Sequence changes in a minibinder against a tetratricopeptide repeat protein

The target was a tetratricopeptide repeat-containing protein from Actinomycetes.

Target sequence: MSDDEPVDLRVLWDFDDPAGSEARFRDLADRSSGEQRELALSQVARALSLQERFEEAYAVLDDLGWPSPEVQARRFLERGRLHRAAGDPEAAAEPFIAAALRAAGAGLEELHVDALHMLALVAPPEERVHAHEVALAIARAATDPRARDWDASLLNNLGMVHAEEGDLGRALETFEQALAARERIGDPARTRVARWMIAWTLRQLGRLDEARAIQLTLREEHRAAGTSDVYVEEELALLEPSAGSTPGPGPTEGATPER

Starting binder sequence: MKFDFDDIEDISFDDLGDMSLEDLIELAEALYKMGKEEGDELLIAKAELFFSILLAIKSGDSDDDDDDDESAMRYRIF

Co-folded model of the target and the binder:
Amino acid sequence: MSDDEPVDLRVLWDFDDPAGSEARFRDLADRSSGEQRELALSQVARALSLQERFEEAYAVLDDLGWPSPEVQARRFLERGRLHRAAGDPEAAAEPFIAAALRAAGAGLEELHVDALHMLALVAPPEERVHAHEVALAIARAATDPRARDWDASLLNNLGMVHAEEGDLGRALETFEQALAARERIGDPARTRVARWMIAWTLRQLGRLDEARAIQLTLREEHRAAGTSDVYVEEELALLEPSAGSTPGPGPTEGATPER
Amino acid sequence: MKFDFDDIEDISFDDLGDMSLEDLIELAEALYKMGKEEGDELLIAKAELFFSILLAIKSGDSDDDDDDDESAMRYRIF
């Protein structure tokens, strides 16, 4: 890449390999100056946070001072993400609001939606539905297709909020909207996850034959692709005709990265 | 207080780490007033959300029991 051209930060990410991503962003920063250097360093901080190297991540963010709106929005956004990752989600809301204000004022539509999506994840429980609805409305109003395509993740996360509140009917409707958004975007792996969310919700509703049919189709698609999904197999075990009334095990850690 | 969208864009954020809680509340109020003056329902909704969250933080009664201890679903959050 020439030193004069902006680099799309997204192409350097592999969220399954934060250490490799860190190295790529550090290399970009070392070959850059000014705004591009600090944009790359903001992503170094994110990669450090994914490696649970929180003090190092804070130090990188504290050094960012380039006055451009994008650097400052990313500094606030990554600080909020870092607070959340370090176990202090209550401290994350102020940075996320600051990031949203800065991004909106500069017309940075994808960053604006990203910040609002993160705010929705850390909002107090009574505000979570509304926070997701605000972020979704802003994504849908955006002119940038990358900001508009955030509707898929926002609908998925809103469906989870409805499920956590016990409103499985609204959760199902919301997950069906998320599936439609994933099909529009055309990412097969994410689309399979959207179908998984529907099947999971159907099992919660007692619609076991429908849930099993979806999970069996997902299993076959993974087998044909040479992949597997442990969460599909966990649900199929719970859907066995002789399976008892007991739900599956508790939470699992450190598997698939978020987006 | 009266702001237009250009006044909001002219507010400087170049001070490192200095957006105080009170600054954020003031900005949320300015967004609300701008939305009301322009009939921008989405801006109003965003400002109200920010205001509600920031006031909860200021009062120190933000609920910290978030139930983020979830099962397999947490690997499906995006």
């Amino acid at each position: 890449m020439s030193d004069d051209e902006p680099v799309d930060l997204r192409v350097l990410w592999d969220f399954d390999d934060p250490a490799g991503s860190e190295a790529r962003f550090r290399d970009l920063a070392d070959r850059s100056s000014g705004e591009q250097r600090e944009l790359a360093l903001s992503q170094v901080a994110r990669a450090l946070s994914l490696q649970e190297r929180f003090e190092e991540a804070y130090a990188v963010l504290d050094d960012l001072g380039w006055p451009s709106p994008e650097v400052q929005a990313r500094r606030f956004l990554e600080r909020g993400r870092l607070h959340r990752a370090a176990g202090d989600p209550e401290a994350a809301a102020e940075p996320f609001i600051a990031a949203a204000l800065r991004a909106a004022g500069a017309g940075l539509e994808e960053l604006h939606v990203d910040a609002l999506h993160m705010l929705a994840l850390v909002a107090p429980p009574e505000e979570r539905v509304h926070a997701h609805e605000v972020a979704l409305a802003i994504a849908r109003a955006a002119t940038d297709p990358r900001a508009r395509d955030w509707d898929a993740s926002l609908l998925n996360n809103l469906g989870m909020v409805h499920a956590e509140e016990g409103d499985l009917g609204r959760a199902l409707e919301t997950f069906e909207q998320a599936l439609a958004a994933r099909e529009r975007i055309g990412d097969p792996a994410r689309t399979r996850v959207a179908r998984w969310m529907i099947a999971w919700t159907l099992r919660q509703l007692g619609r076991l034959d429908e849930a099993r049919a979806i999970q069996l189709t997902l299993r076959e698609e993974h087998r044909a692709a040479g992949t597997s999904d442990v969460y599909v197999e966990e649900e199929l075990a719970l859907l066995e005709p002789s399976a008892g009334s007991t739900p599956g095990p508790g939470p699992t850690e450190g598997a698939t990265p978020e987006r | 207080m009266k702001f237009d969208f250009d006044d909001i864009e002219d507010i400087s954020f170049d001070d490192l780490g200095d957006m105080s809680l009170e600054d954020l509340i003031e900005l949320a109020e300015a967004l609300y007033k701008m939305g009301k003056e322009e009939g921008d329902e989405l801006l109003i909704a965003k400002a109200e959300l920010f205001f509600s969250i920031l006031l909860a933080i200021k009062s120190g009664d933000s609920d910290d029991d978030d139930d983020d201890d979830e099962s397999a679903m947490r690997y499906r959050i995006f």

All structures were computed, and the effect of each substitution was inferred from those predictions rather than measured.

The first design combined E9K and I53M, and computed binding went down. Binder residue 9, in a loop, made no steady contact as either glutamate or lysine. Ile53, in the binder's third helix, had packed against target Leu119 and Pro124. Methionine kept Leu119 but exchanged Pro124 for Ala123, and the binder shifted. A flexible side chain may have fitted here less well than a branched one, although the two substitutions were not separated. The starting binder remained the parent sequence.

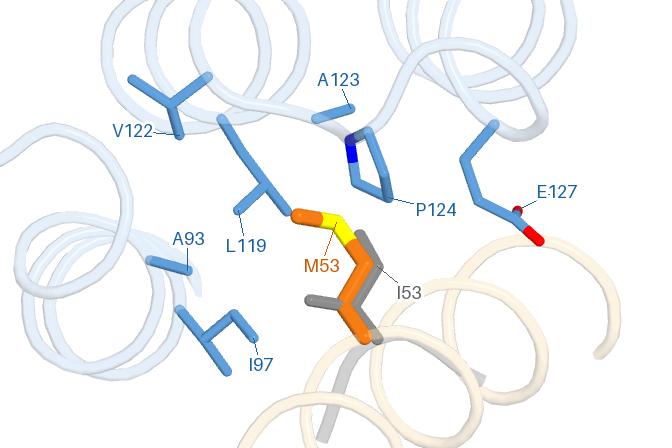
I53M near target Leu119, Ala123 and Pro124, with the old side chain in gray, the new one in orange and target residues in blue. In every panel, a dashed line is a polar contact in that particular model; some don't hold up in repeat predictions, and the text doesn't count them.

With G17E and R76Y, the modelled interaction got stronger. Glu17, in the binder's first helix, only grazed target Arg75 and Phe76. In the fourth helix, Arg76 had brushed target Asn156 and Met160, whereas Tyr76 packed against Ser153, Asn156 and Arg190 and made backbone hydrogen bonds with His117 and Asn157. As the binder shifted, its Phe13 gained target Gln72 and its Leu16 gained Leu101 and Arg102, while its Leu31 and Ser52 lost contacts. Better seating of either helix could explain the gain. Both substitutions entered the parent sequence.

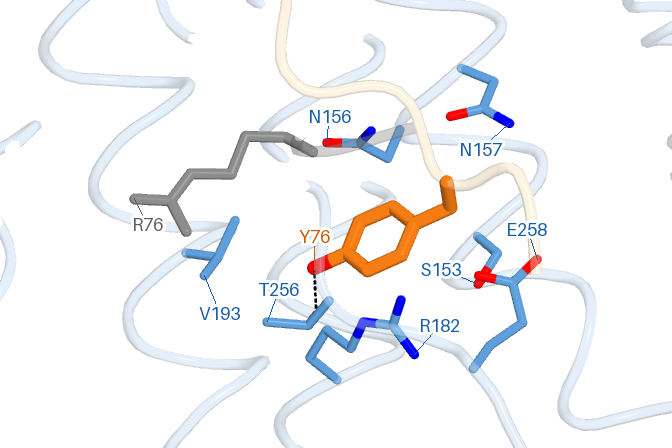
R76Y near target Ser153, Asn156 and Asn157, with the old binder laid onto the new pose.

F50I with R74F sent computed binding sharply down, leaving no reliable binding arrangement. Phe50, in the binder's third helix, had lain against a hydrophobic patch of target Ile97, Leu101, Leu116 and Leu119, which the smaller isoleucine might not span. Binder Arg74 had formed a salt bridge with target Asp229 and packed near Trp196, and phenylalanine could not supply that charge. Either change could have been responsible, and neither was kept.

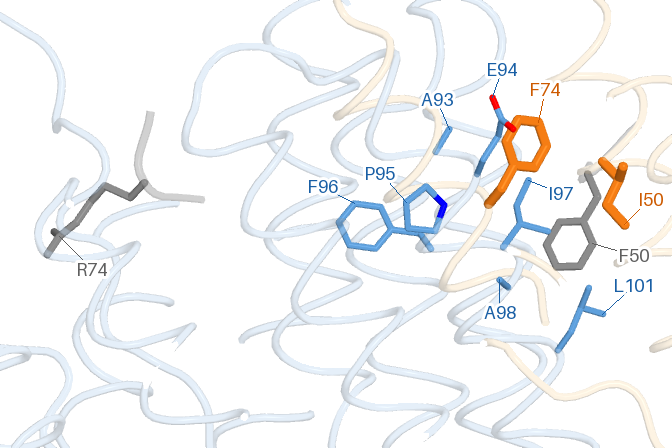
R74F and F50I laid onto the parent's pose, with target residues including Glu94, Ile97 and Leu101.

Pairing F50I with I57N also made the modelled interaction much weaker, and again the binder could not be placed with confidence. Binder Ile57 had only skimmed target Glu90, Ala93 and Glu94, so it had little direct contact to lose. The repeated result cast suspicion on removal of the binder's Phe50 ring, though F50I was never examined alone.

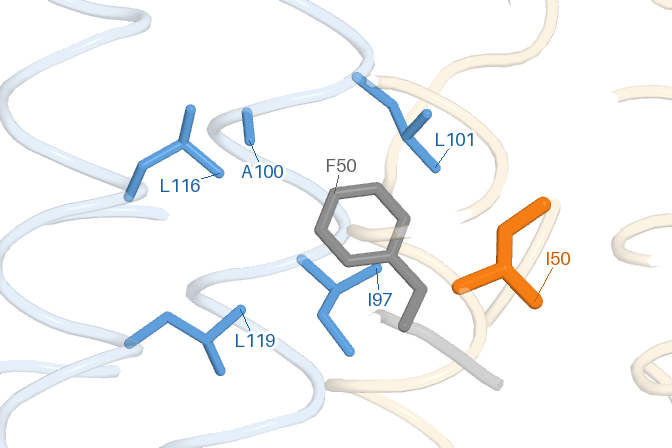
F50I laid onto the parent's pose beside target Ile97, Leu101, Leu116 and Leu119.

A design carrying L24F and F78Y left computed binding essentially unchanged. In the binder's second helix, Phe24 kept leucine's contact with target Glu94 and also reached Ile97 and Ala98. At the binder's C terminus, Tyr78 retained target Phe15 but lost Leu50. Elsewhere, binder Leu31 replaced Leu16 against target Leu101, and binder Ala56 and Ser62 met Pro124. The larger ring at position 24 was accommodated, but the added packing brought no net advantage, and the parent sequence was retained.

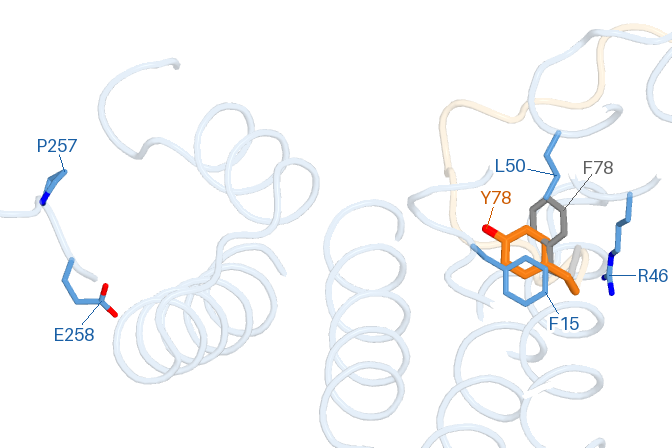
F78Y with target Phe15, Arg46 and Leu50.

The modelled interaction also held steady with S62L and F78Y. Binder Ser62, a loop residue without a steady partner, became a leucine that packed against target Glu90. Tyr78 again touched only target Phe15, and binder Met73 lost Trp200. Leucine against a charged surface residue probably offered little hydrophobic burial, and the terminal hydroxyl appeared to matter little in either pairing. Neither substitution was adopted.

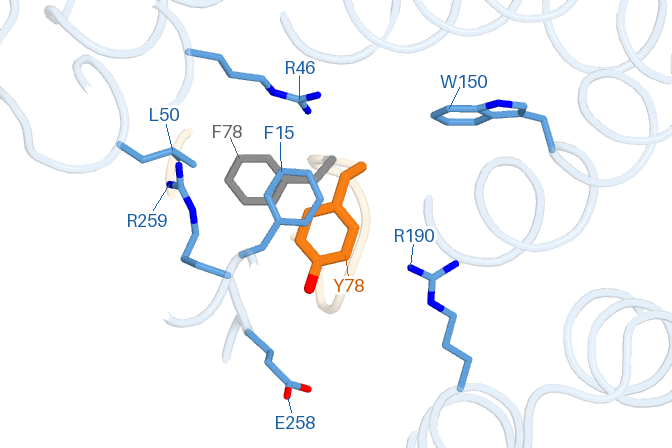
F78Y among target Phe15, Arg46, Leu50 and Arg190.

Computed binding fell steeply with F50N and L54Y, and no dependable complex emerged. Asparagine put a small polar amide where binder Phe50 had covered the target's hydrophobic patch. One helical turn away, binder Leu54 had packed on target Ile97, where a bulkier tyrosine may have been hard to fit. Both changes plausibly disturbed the same face of the third helix.

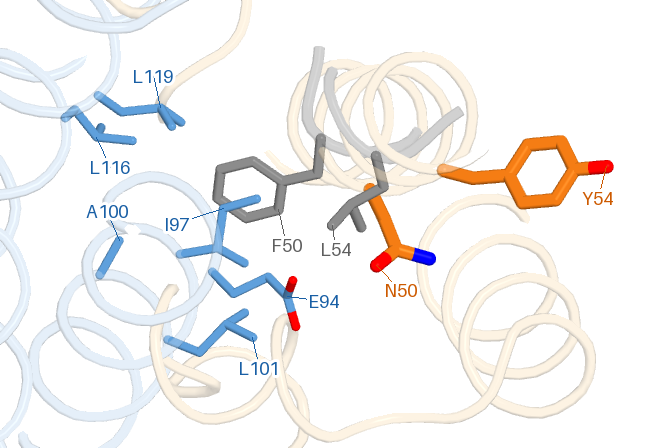
F50N and L54Y laid onto the parent's pose near target Ile97, Leu101, Leu116 and Leu119.

E9K together with L49F gave a much weaker modelled interaction. Binder Lys9 packed against target Gly105, which glutamate had only grazed. Binder Leu49 had rested on target His130, Ala131 and Val134; phenylalanine kept Ala131 but turned toward Leu119 and Ala123. Binder Ile53 lost its own contact with Leu119, although Ser52 regained a hydrogen bond to target Glu127. The ring may have crowded out its neighbor, but E9K had now appeared in two weakened designs and could also have contributed.

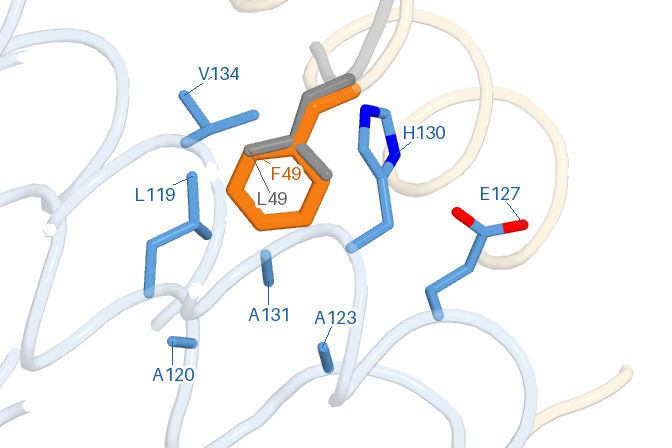
L49F among target Leu119, Ala123, His130, Ala131 and Val134.

When F13P was combined with R74F, computed binding went up. Binder Pro13 kept target Trp66 and Gln72 but gave up phenylalanine's contacts with Arg75 and Phe76. Binder Phe74 merely brushed target Met160, abandoning arginine's salt bridge and packing. The binder moved, and its Ile11 gained a backbone hydrogen bond with target Arg102, its Asp14 a hydrogen bond with Trp66, and its Leu16 a contact with Ala98 in place of Leu101. Binder Leu21 and Met73 lost contacts.

Proline often suits the start of a helix and may have helped seat this segment, though its effect was not isolated. Arg74 was evidently dispensable in this combination, which pointed further toward F50I as the earlier problem. This design became the parent sequence.

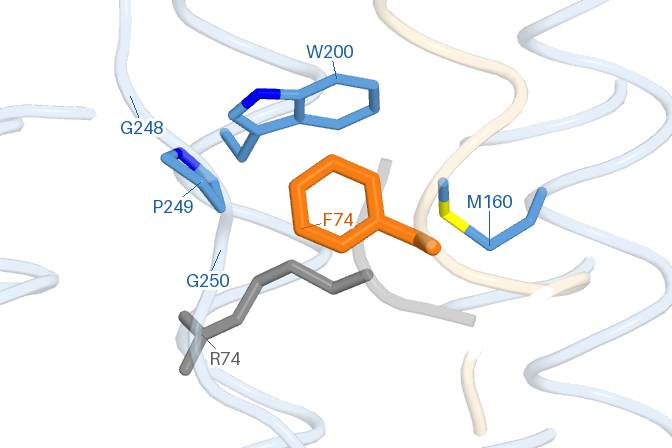
R74F near target Met160 and Trp200, with the old binder laid onto the new pose.

Introducing L42D and D63A weakened the modelled interaction greatly, to the point that the binder's position was uncertain. Leu42, in the binder's third helix, had packed against target Ala137 and Ile138, while Asp63 lay in a loop with no steady partner. The cost of pressing a carboxylate against nonpolar side chains was the likelier explanation.

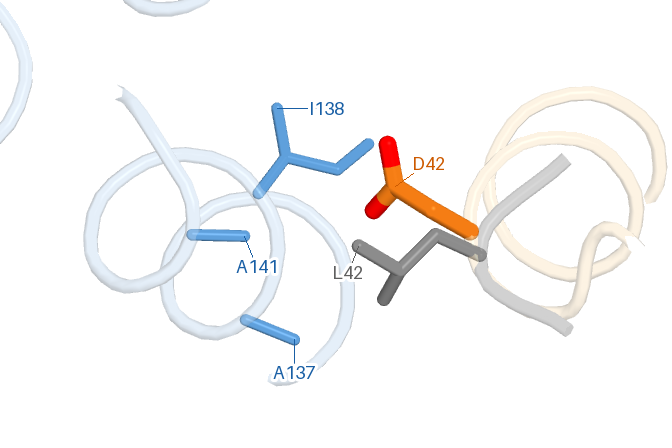
L42D laid onto the parent's pose beside target Ala137, Ile138 and Ala141.

E17A and I77D produced a large drop in computed binding. In the parent sequence, binder Glu17 now packed against target Trp66 and Phe76 and formed a salt bridge with Arg75; alanine kept only Phe76. Binder Asp77 made a salt bridge with target Arg84, which isoleucine had scarcely touched, and a backbone hydrogen bond with Arg46. Binder Tyr76 recovered contacts it had made earlier, while Leu16 lost target Ala98. The gains near the C terminus apparently could not offset the losses at the first helix.

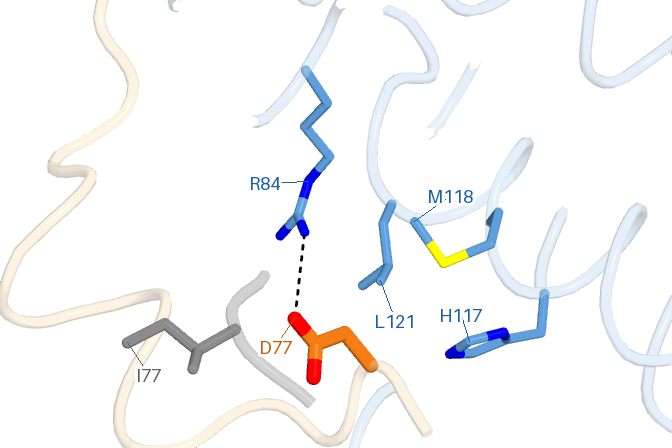
I77D near target Arg84, His117 and Leu121, with the old binder laid onto the new pose.

With D14E and E17A, the modelled interaction was again far weaker, and this time no credible arrangement was found. Binder Asp14 had both packed against and hydrogen-bonded to target Trp66. Glutamate preserved the charge, but its extra methylene may have misplaced the carboxylate. Alanine at binder position 17 again removed the partner for target Arg75. The two E17A designs suggested that this glutamate mattered, without isolating it.

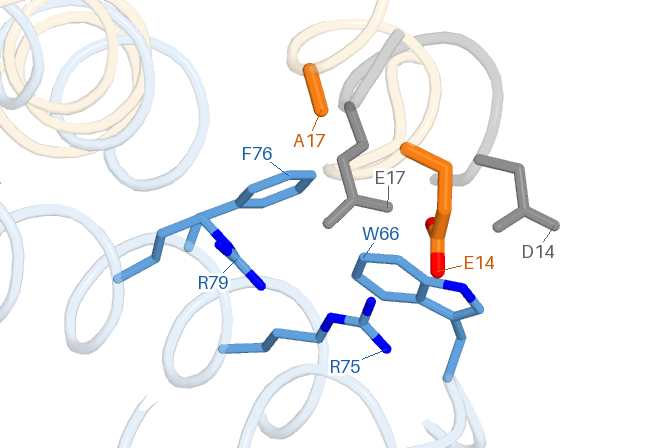
E17A and D14E laid onto the parent's pose near target Trp66, Arg75, Phe76 and Arg79.

Computed binding dropped markedly for S12T with S71L, and the predicted placement became unreliable. Binder Ser12, just before the first helix, had made only glancing contact with target Arg102, and Ser71 in the fourth helix had no steady partner. These contacts did not explain so large an effect.

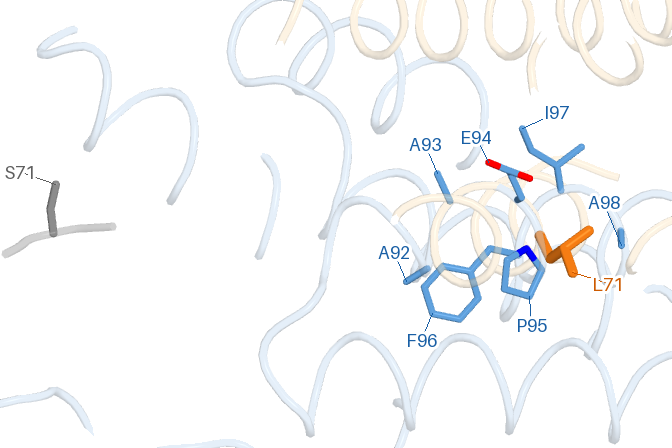
S71L laid onto the parent's pose, with target residues including Ala93, Glu94 and Ile97.

The combination of F50R and S52V made the modelled interaction far weaker and yielded no well-defined complex. Binder Ser52 had only brushed target Glu127. Arginine at binder position 50 was long, but it brought a charge to a nonpolar patch. Smaller, polar and charged replacements had now all accompanied large losses, consistent with a need for a broad hydrophobic side chain there.

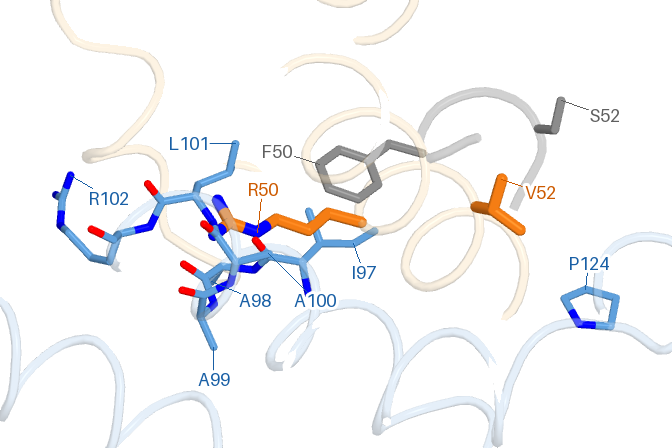
F50R and S52V laid onto the parent's pose, with target Ile97, Leu101 and Pro124 among the residues drawn.

K46M and S52Q made no appreciable difference to computed binding. Binder Met46 lost lysine's hydrogen bond to target His112 but preserved its packing against His112, Leu116 and Ile138, despite a shift of the binder. Binder Gln52, like serine, only skimmed target Glu127. The hydrocarbon portion of Lys46 thus seemed more useful than its charged tip. The parent sequence stayed as it was.

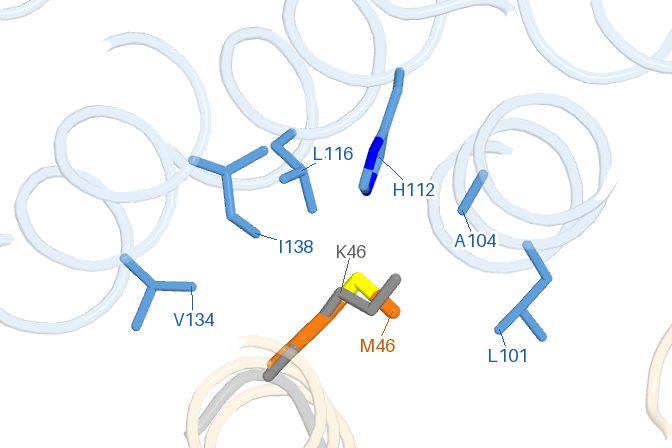
K46M among target His112, Leu116, Val134 and Ile138.

For P13N with A45M, the modelled interaction became much weaker. Binder Asn13 kept target Gln72 and gained a hydrogen bond to Arg102, but it lost Trp66, as did binder Glu17 in the shifted complex. Binder Met45 packed against target Val134, which alanine had only grazed. Both phenylalanine and proline at position 13 had covered Trp66, so losing that packing was a plausible cause, although the bulkier Met45 might also have displaced the binder.

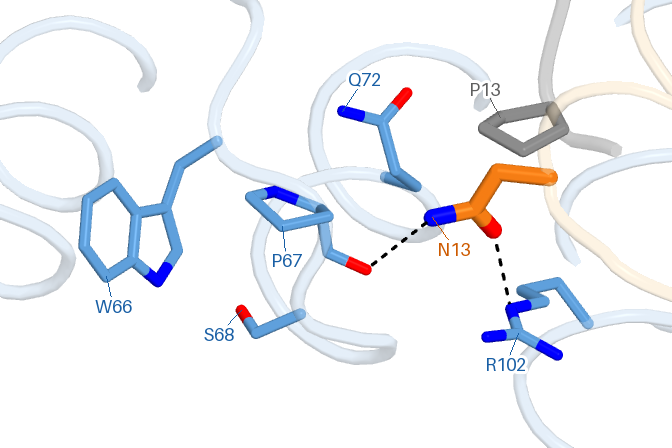
P13N near target Trp66, Gln72 and Arg102.

L16M and I53P lowered computed binding drastically, with no trustworthy placement of the binder. Its Leu16 had packed against target Phe76, Ala98 and Arg102, and its Ile53 against Leu119, Ala123, Pro124 and Glu127. Methionine was a fairly conservative replacement. Proline, which lacks a backbone amide hydrogen, probably distorted the third helix because, unlike Pro13, it lay well inside a helix. Neither change was kept.

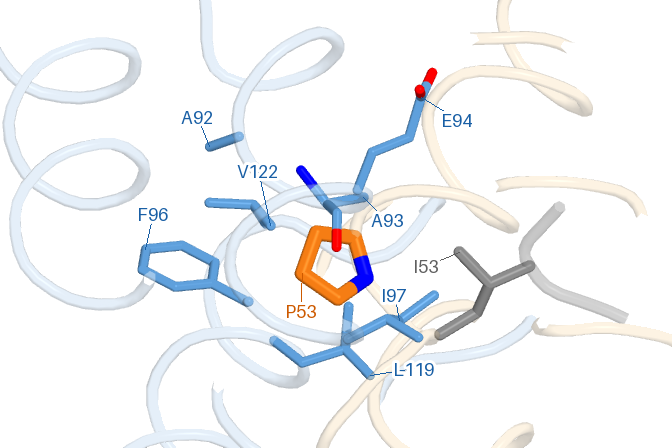
I53P laid onto the parent's pose near target Ile97, Leu119 and Val122.

The best design overall carried F13P, G17E, R74F and R76Y. Its modelled interaction was far stronger than that of the starting binder, and its interface was predicted with confidence.

Final binder sequence: MKFDFDDIEDISPDDLEDMSLEDLIELAEALYKMGKEEGDELLIAKAELFFSILLAIKSGDSDDDDDDDESAMFYYIF

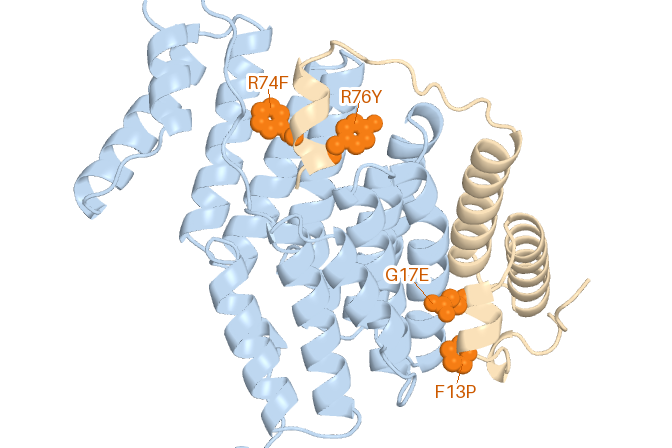
The final complex, with the target in pale blue, the binder in pale orange and side chains that differ from the start as orange spheres.

Against this target, the predictions favored a largely hydrophobic face on the binder's third helix: Leu42 against target Ala137 and Ile138, Leu49 against His130, Ala131 and Val134, Phe50 across Ile97, Leu101, Leu116 and Leu119, Ile53 beside Leu119 and Pro124, and Leu54 on Ile97. Binder position 46 accepted a long side chain, charged or not, against target His112 and Leu116. Binder Leu27 and Leu31 added cover over target Leu101, and Tyr75 packed on Leu121 and Met160 while hydrogen-bonding to Glu164.

At the binder's first helix, the predictions favored compact, nonpolar Pro13 and short, acidic Asp14 against target Trp66, with Leu16 on Phe76 and Glu17 paired with Arg75. Because substitutions came in pairs, these preferences remained inferences. The predictions argued against replacing binder Phe50, putting charge at position 42, enlarging Leu49, placing proline within the third helix or shortening Glu17, and they showed no net gain from extra contacts at the binder's periphery.